A cysteine, set between two prolines where a loop runs into a helix, marked the binding site on PqqD, the pyrroloquinoline quinone biosynthesis peptide chaperone of an unclassified Rhodospirillales bacterium. The binder was a 118-residue nanobody. All structures were predicted by computer, and the outcomes came from scoring their interfaces, not from measurement.

Target sequence: MNPALSEDGILVLPPWVRLRFDPVRGRHVLLAPERVLFPCPTAVAILERLGEGRRFGDLVETLAAEFDAPREVIARDVRAMMEDLLAQDFLTLRPSETVDG

Starting nanobody: QVQLVESGGGLVQAGGSLRLSCAASRSDVFVDSMGWYRQAPGKQRELVADIARGRSTNYADSVKGRFTIARDNAKNTAYLQMNSLKPEDTAVYYCNAGVGFLEQTNLWGQGTQVTVSS

Computed backbone of the complex, before any changes:
Amino acid sequence: MNPALSEDGILVLPPWVRLRFDPVRGRHVLLAPERVLFPCPTAVAILERLGEGRRFGDLVETLAAEFDAPREVIARDVRAMMEDLLAQDFLTLRPSETVDG
Amino acid sequence: QVQLVESGGGLVQAGGSLRLSCAASRSDVFVDSMGWYRQAPGKQRELVADIARGRSTNYADSVKGRFTIARDNAKNTAYLQMNSLKPEDTAVYYCNAGVGFLEQTNLWGQGTQVTVSS
């Protein structure tokens, strides 16, 4: 079974991916080498909260409070977006904070 | 496929109230903004009200104070409470929703007639 995005997964935009506002289109674009996505306003707000890395569970808690919505609904929706971005290499999981050298 | 299912229109006397509902046909899809536009005969379609996923609202000036939009994010459903209706509010009301995070599709309902008699 492939691991799903866990509560403890730390999500970050890789250094080759940029979220930019496109004044010609009047909307944000999510840019990677040779690819572009057009996130909706809510997706933009979510991506802006990632900073230098954000734990999935913490992100869900923040959004559930902000949207005044059940945590399960927020987690389902946000997980689907994040897994899609991970599969397309627009997002990466930072290595877990396990005991290592 | 996702469709918008509308209800709640009809004929009402001036000063009366109506409540419109709009539900996405699936609850397992992400719906960002939801709202209503209206179109009177011979006029262009105009925004009435919309509500973001985070529940911030936007209203046309002509309806502020009389109409209230709300949503239930668990059911992907929006409601428009229309109070103190005027004959000028007579129009076909169309639900509109943005569906999807990364390649958003705008969906439109079939429209519901609201008629306010003087």

Residues were numbered sequentially along each chain, without an antibody scheme. In the starting model, CDR3 lay across the target's cysteine, C40, and reached the helix bearing D77 and M81. CDR1 met target T42 and R76, while CDR2 faced target F67 and D68. Each variant was made from and compared with the baseline, the best design up to that point.

The first variant carried F101V in CDR3. The phenylalanine had rested against target A43, D77 and M81, its backbone hydrogen-bonded to that of C40. Predicted binding was weaker, and the mutation was dropped. The variant could not be placed reliably on the target, but a short, branched valine probably could not cover the surface that the ring had reached.

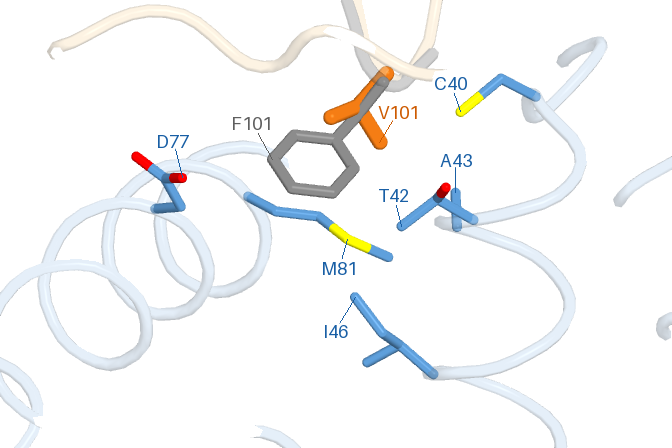
F101V near target C40, A43, D77 and M81, with the old side chain in gray, the new one in orange and target residues in blue. Throughout, dashed lines are the polar contacts of just the one model drawn; the text counts only contacts that most of the models share.

F101R, L102R and Q104W were then combined in CDR3. F101 had the contacts just described, L102 had touched target P39, D84 and L85, and Q104 had leaned on target C40. This variant ranked far lower and yielded no trustworthy pose. Placing two positive charges on a largely nonpolar patch may have been costly, although the three effects could not be separated.

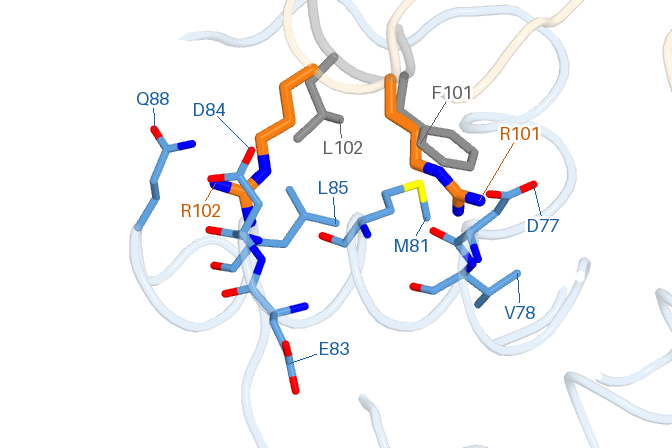
F101R and L102R, overlaid on the earlier design's pose, near target D77, M81, D84 and L85.

L102H changed only the leucine lying against target P39, D84 and L85. The mutation was predicted to impair binding, and the starting design remained the baseline. The new pose was uncertain, though a polar imidazole plausibly made a poorer partner for the target's proline and leucine than an aliphatic chain did.

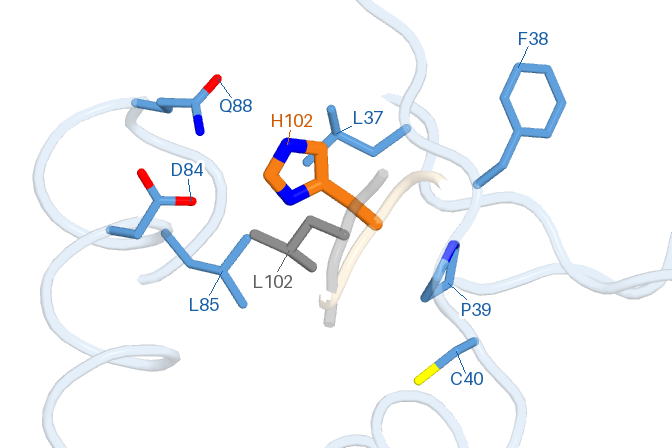
L102H beside target L37, P39, D84 and L85.

In CDR2, R53F replaced an arginine that had touched target F67 and formed a salt bridge with D77, while sitting close to the positive charge of target R76. Predicted affinity rose sharply, and the variant became the baseline. The new ring nestled against target F67 and I74. Nonpolar packing, together with relief from charge repulsion, apparently outweighed the lost salt bridge.

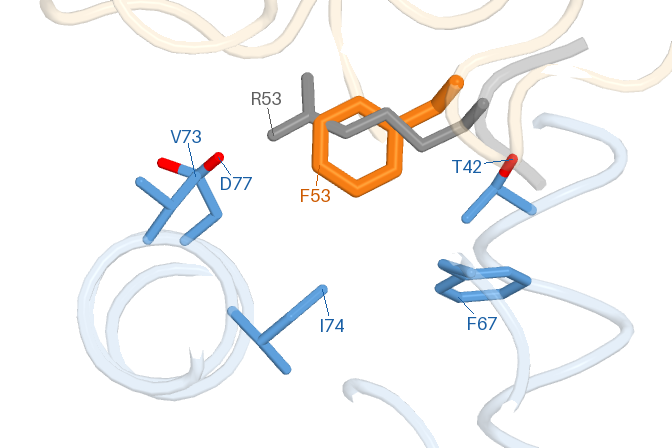
R53F with target F67, I74 and D77.

On this background, F101Y added a hydroxyl to the CDR3 ring, which now contacted target I46 as well as A43, D77 and M81. By the model, the variant was much less likely to bind. Tyrosine preserved the backbone bond to target C40 and most of the packing, but no longer touched I46. The pocket seemed to offer neither room nor a hydrogen-bonding partner for the hydroxyl.

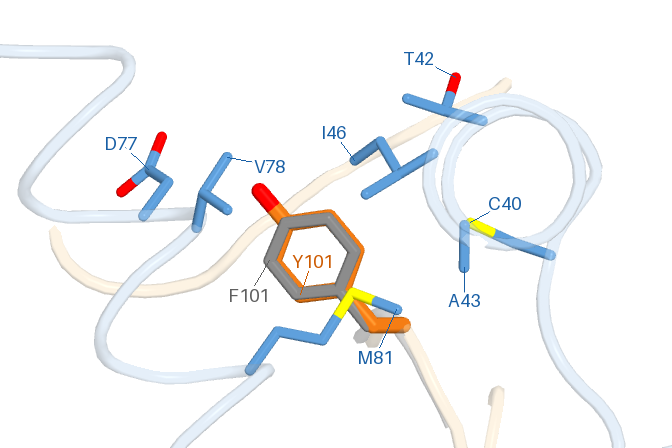
F101Y among target A43, I46, D77 and M81.

F101A removed the same ring from its place among target A43, I46, D77 and M81. It ranked lower than the baseline. Alanine held the backbone bond to target C40 but packed only against M81. Its neighbours adjusted: binder F30 reached target M81, binder L102 and E103 reached target L37, and L102 left target P39 and M81. These shifts probably made up for only part of the missing ring.

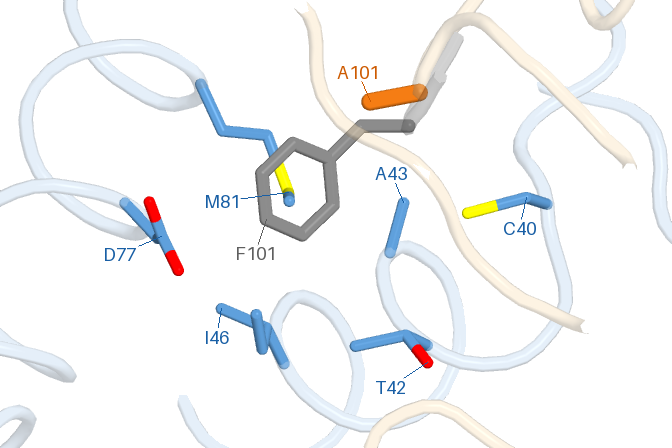
F101A with target C40, A43, I46 and M81.

F101N put a small amide in place of the ring that filled this pocket beside target C40. Predicted binding was much weaker. Asparagine touched only target M81, and the backbone bond to C40 was gone. Binder F30 again gained target M81, while binder L102 lost target P39 and M81. Since asparagine and tyrosine both fared worse than alanine, a polar group here appeared to cost more than empty space.

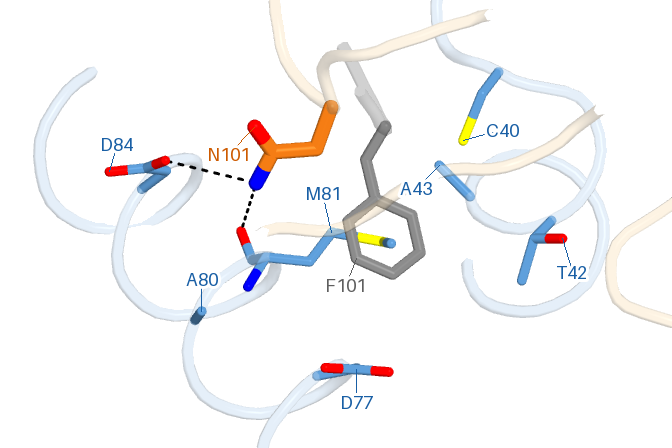
F101N near target C40, A43, D77 and M81.

Back in CDR2, F53A shortened the residue lying against target F67 and I74. Predicted affinity fell, so F53 was kept. Alanine still touched target F67 but fell short of I74, and binder R55 gained packing against target D68. The result suggested that the ring contributed in its own right, beyond simply removing the arginine.

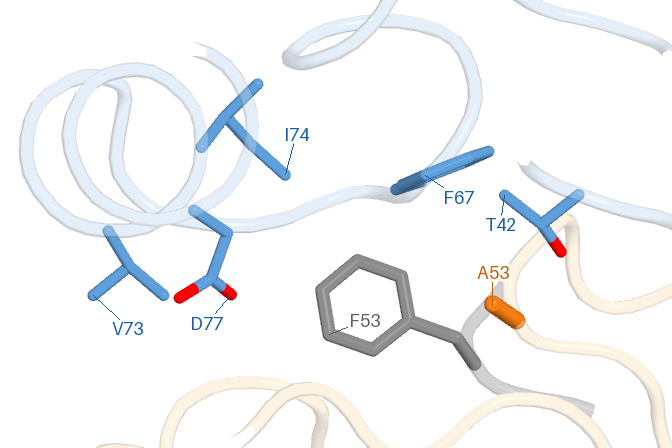
F53A beside target F67, V73 and I74.

G54Y introduced a large side chain at the adjacent glycine, which had only grazed target F67. The ranking was essentially unchanged, and the mutation was not retained. Tyrosine packed against target T42, F67 and I74 and hydrogen-bonded to D77, while CDR3 gained contacts with target L37, C40 and T42. However, binder F53 lost target F67 and I74, and binder F30 lost target D77. One ring seemed to have displaced another from the same surface, for no net benefit.

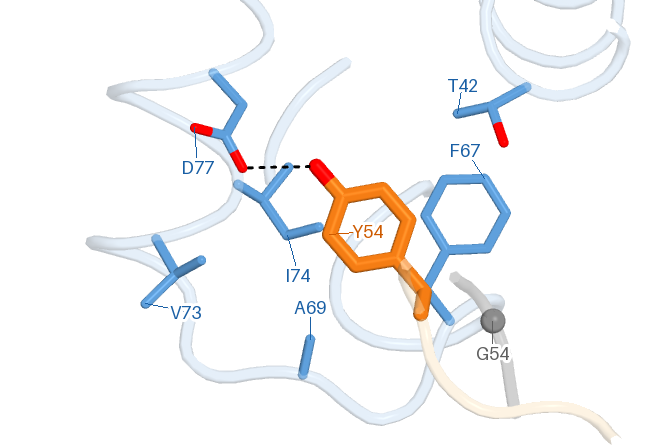
G54Y with target T42, F67, I74 and D77.

In CDR1, S27Q lengthened a serine that made marginal contact with target R76. Predicted binding stayed about the same, as did the choice of baseline. Glutamine formed a hydrogen bond to R76 through its backbone, as serine had in the starting model, so the side chain probably mattered little.

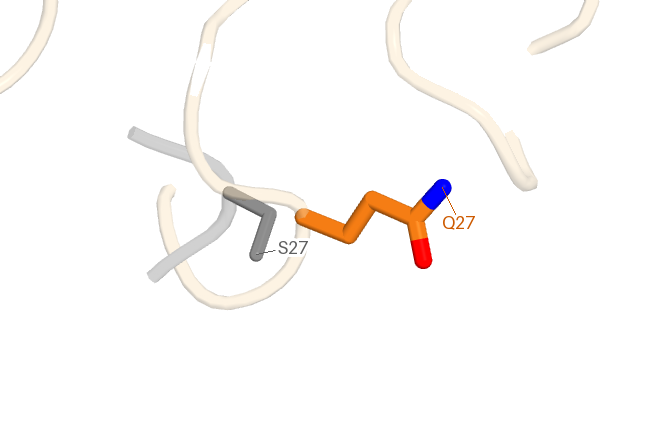
S27Q, with no target residue near enough to be drawn.

The next variant combined F30S and D32P in CDR1 with G100A in CDR3. F30 had covered target T42 and D77, and G100 had just brushed target C40. D32 had touched C40 and hydrogen-bonded to both the backbone and side chain of target T42. Together the mutations were predicted to impair binding severely, and no dependable pose emerged. Loss of the ring, loss of the hydrogen bonds and restricted loop backbones could each have contributed.

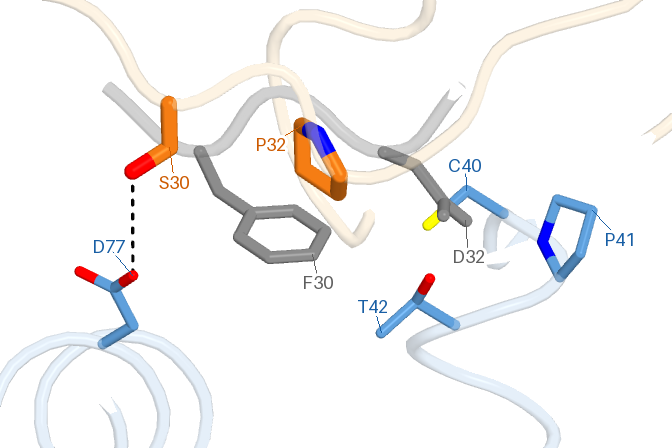
D32P and F30S near target C40, P41, T42 and D77.

G54N placed an asparagine at the CDR2 glycine on the edge of target F67. This variant ranked higher and became the baseline, now carrying R53F and G54N. Asparagine made fuller contact with target F67, and binder F53 stayed on target F67 and I74. Unlike tyrosine, it was apparently small enough to add packing without evicting its neighbour.

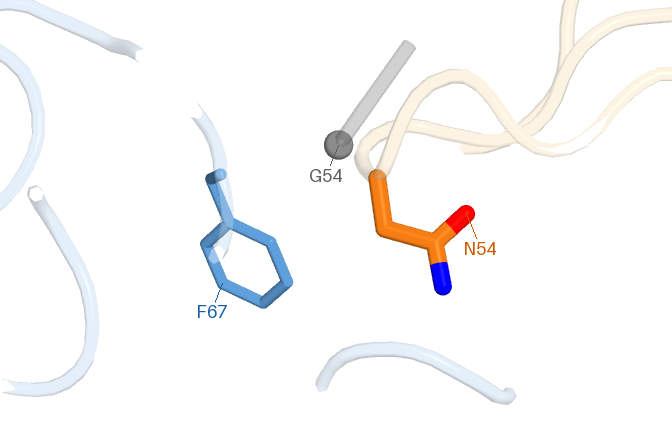
G54N beside target F67.

F53R, R55G and Q104E were then introduced together. F53 had lain against target F67 and I74, and Q104 against target C40. R55 had formed a salt bridge with target D68 and hydrogen bonds to the backbone of F67 and D68. Predicted affinity fell steeply, and none of the three was kept. R53 regained its salt bridge with target D77 but lacked the ring's packing, G55 made no lasting contact, and binder L102 lost target P39. E104 stayed on target C40 and added a salt bridge with target R27 and a backbone bond with F38. Reversing R53F probably explained part of the decline, but the effects of the other two mutations remained unresolved.

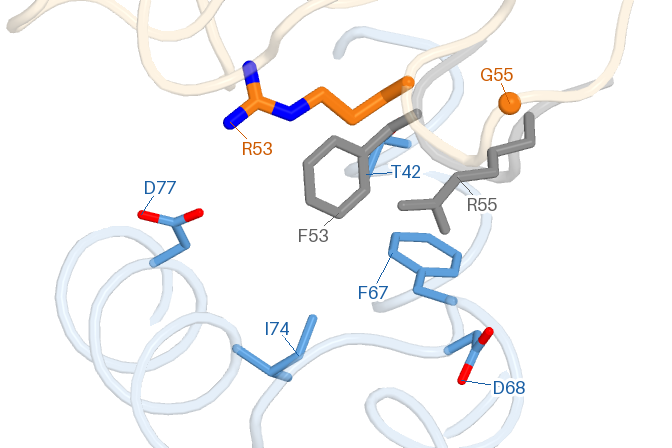
F53R and R55G with target F67, D68, I74 and D77.

D28E extended a CDR1 aspartate that had no persistent contact with the target. The variant ranked about level with the baseline and was set aside. Glutamate likewise found no stable partner, consistent with a peripheral position where the charge had not changed.

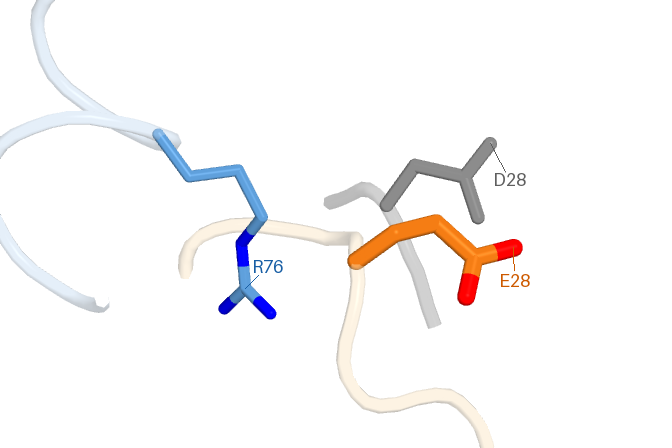
D28E near target R76.

F30Y added a hydroxyl to the CDR1 ring resting on target T42 and D77. Predicted binding weakened greatly. Tyrosine retained that packing and formed its own hydrogen bond to T42, but binder D32 lost its bond to the T42 backbone. The new polar contact may thus have disrupted a more valuable one.

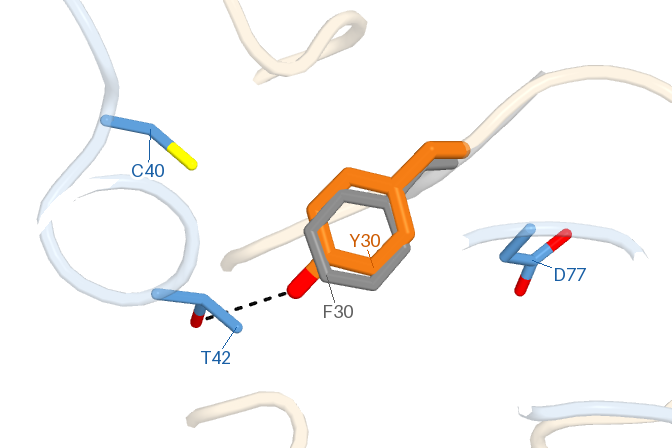
F30Y with target C40, T42 and D77.

D32I substituted a nonpolar side chain for the aspartate that touched target C40 and hydrogen-bonded to T42. The model rated this variant far less likely to bind and could not settle on a pose. Target T42 lay in the first turn of a helix, where exposed backbone amides commonly pair with a carboxylate. Isoleucine cannot accept such bonds with its side chain, which was the likely problem.

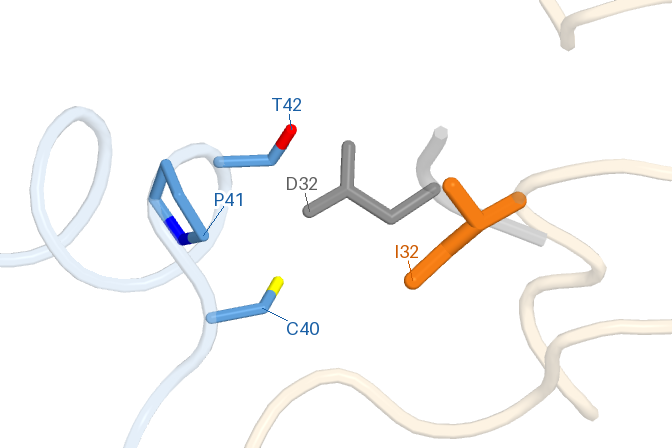
D32I beside target C40, P41 and T42.

S27T added a methyl group to the serine at the fringe of target R76. Predicted affinity hardly moved, and serine was retained. Threonine bonded to R76 through its backbone, while binder Q104 lost its contact with target C40. As with glutamine, the position appeared indifferent to the exchange.

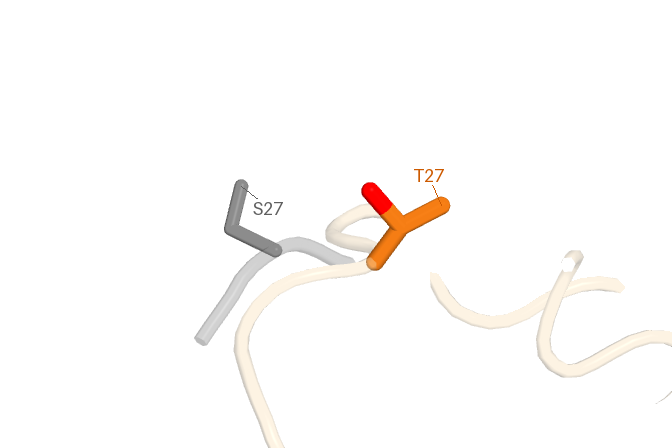
S27T, with the old binder overlaid on the new pose and no target residue near enough to be drawn.

Another variant combined D28E, D32E and L102I. D28 had lacked a steady partner, D32 had engaged target C40 and T42, and L102 had touched target P39, M81, D84 and L85. The set was predicted to improve binding and became the baseline. E28 now lay against target R76, and E32 kept the aspartate's contacts while also reaching target P41. I102 held target P39 and L85, giving up M81 and D84 but gaining L37. Each mutation conserved its side chain's chemistry and may have refined the fit. D28E alone had made no difference, but the gain could not be assigned to any single change.

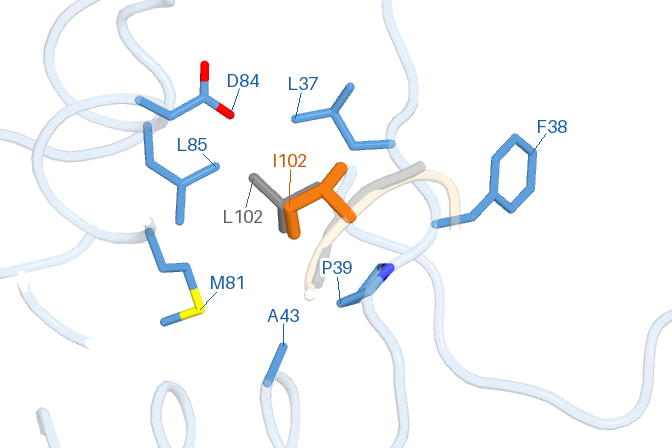
L102I among target L37, P39, M81, D84 and L85.

That variant was the best overall, differing from the start by D28E, D32E, R53F, G54N and L102I. It ranked far higher than the starting design, and its interface was predicted with confidence. In this model, binder E103 also paired with the backbone of target F38, and framework A74 touched target P70. Binder R55 kept its bond to the backbone of target F67, though not its salt bridge with D68.

Final nanobody: QVQLVESGGGLVQAGGSLRLSCAASRSEVFVESMGWYRQAPGKQRELVADIAFNRSTNYADSVKGRFTIARDNAKNTAYLQMNSLKPEDTAVYYCNAGVGFIEQTNLWGQGTQVTVSS

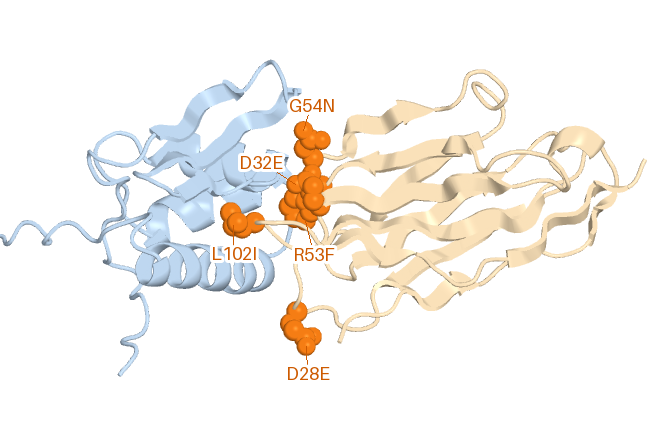
The whole final complex, with the target in pale blue, the binder in pale orange and the side chains that differ from the start as orange spheres.

Overall, the predictions favored a binder that combined nonpolar packing with hydrogen bonds to the target backbone from F38 to T42. Phenylalanine was preferred at binder position 101, in the pocket formed by target A43, I46, D77 and M81, at position 53 against target F67 and I74, and at position 30 over target T42 and D77. The better-ranked designs had a carboxylate at binder position 32 to bond with target T42, leucine or isoleucine at 102 against target P39 and L85, and an asparagine at 54 that left F53 in place. Binder positions 27 and 28 tolerated the similar residues tried. The predictions disfavored smaller or more polar residues at 101, histidine at 102, a hydroxyl on the ring at 30, isoleucine at 32, and arginine or alanine at 53. Added contacts did not raise predicted affinity when they displaced those of binder positions 32 or 53.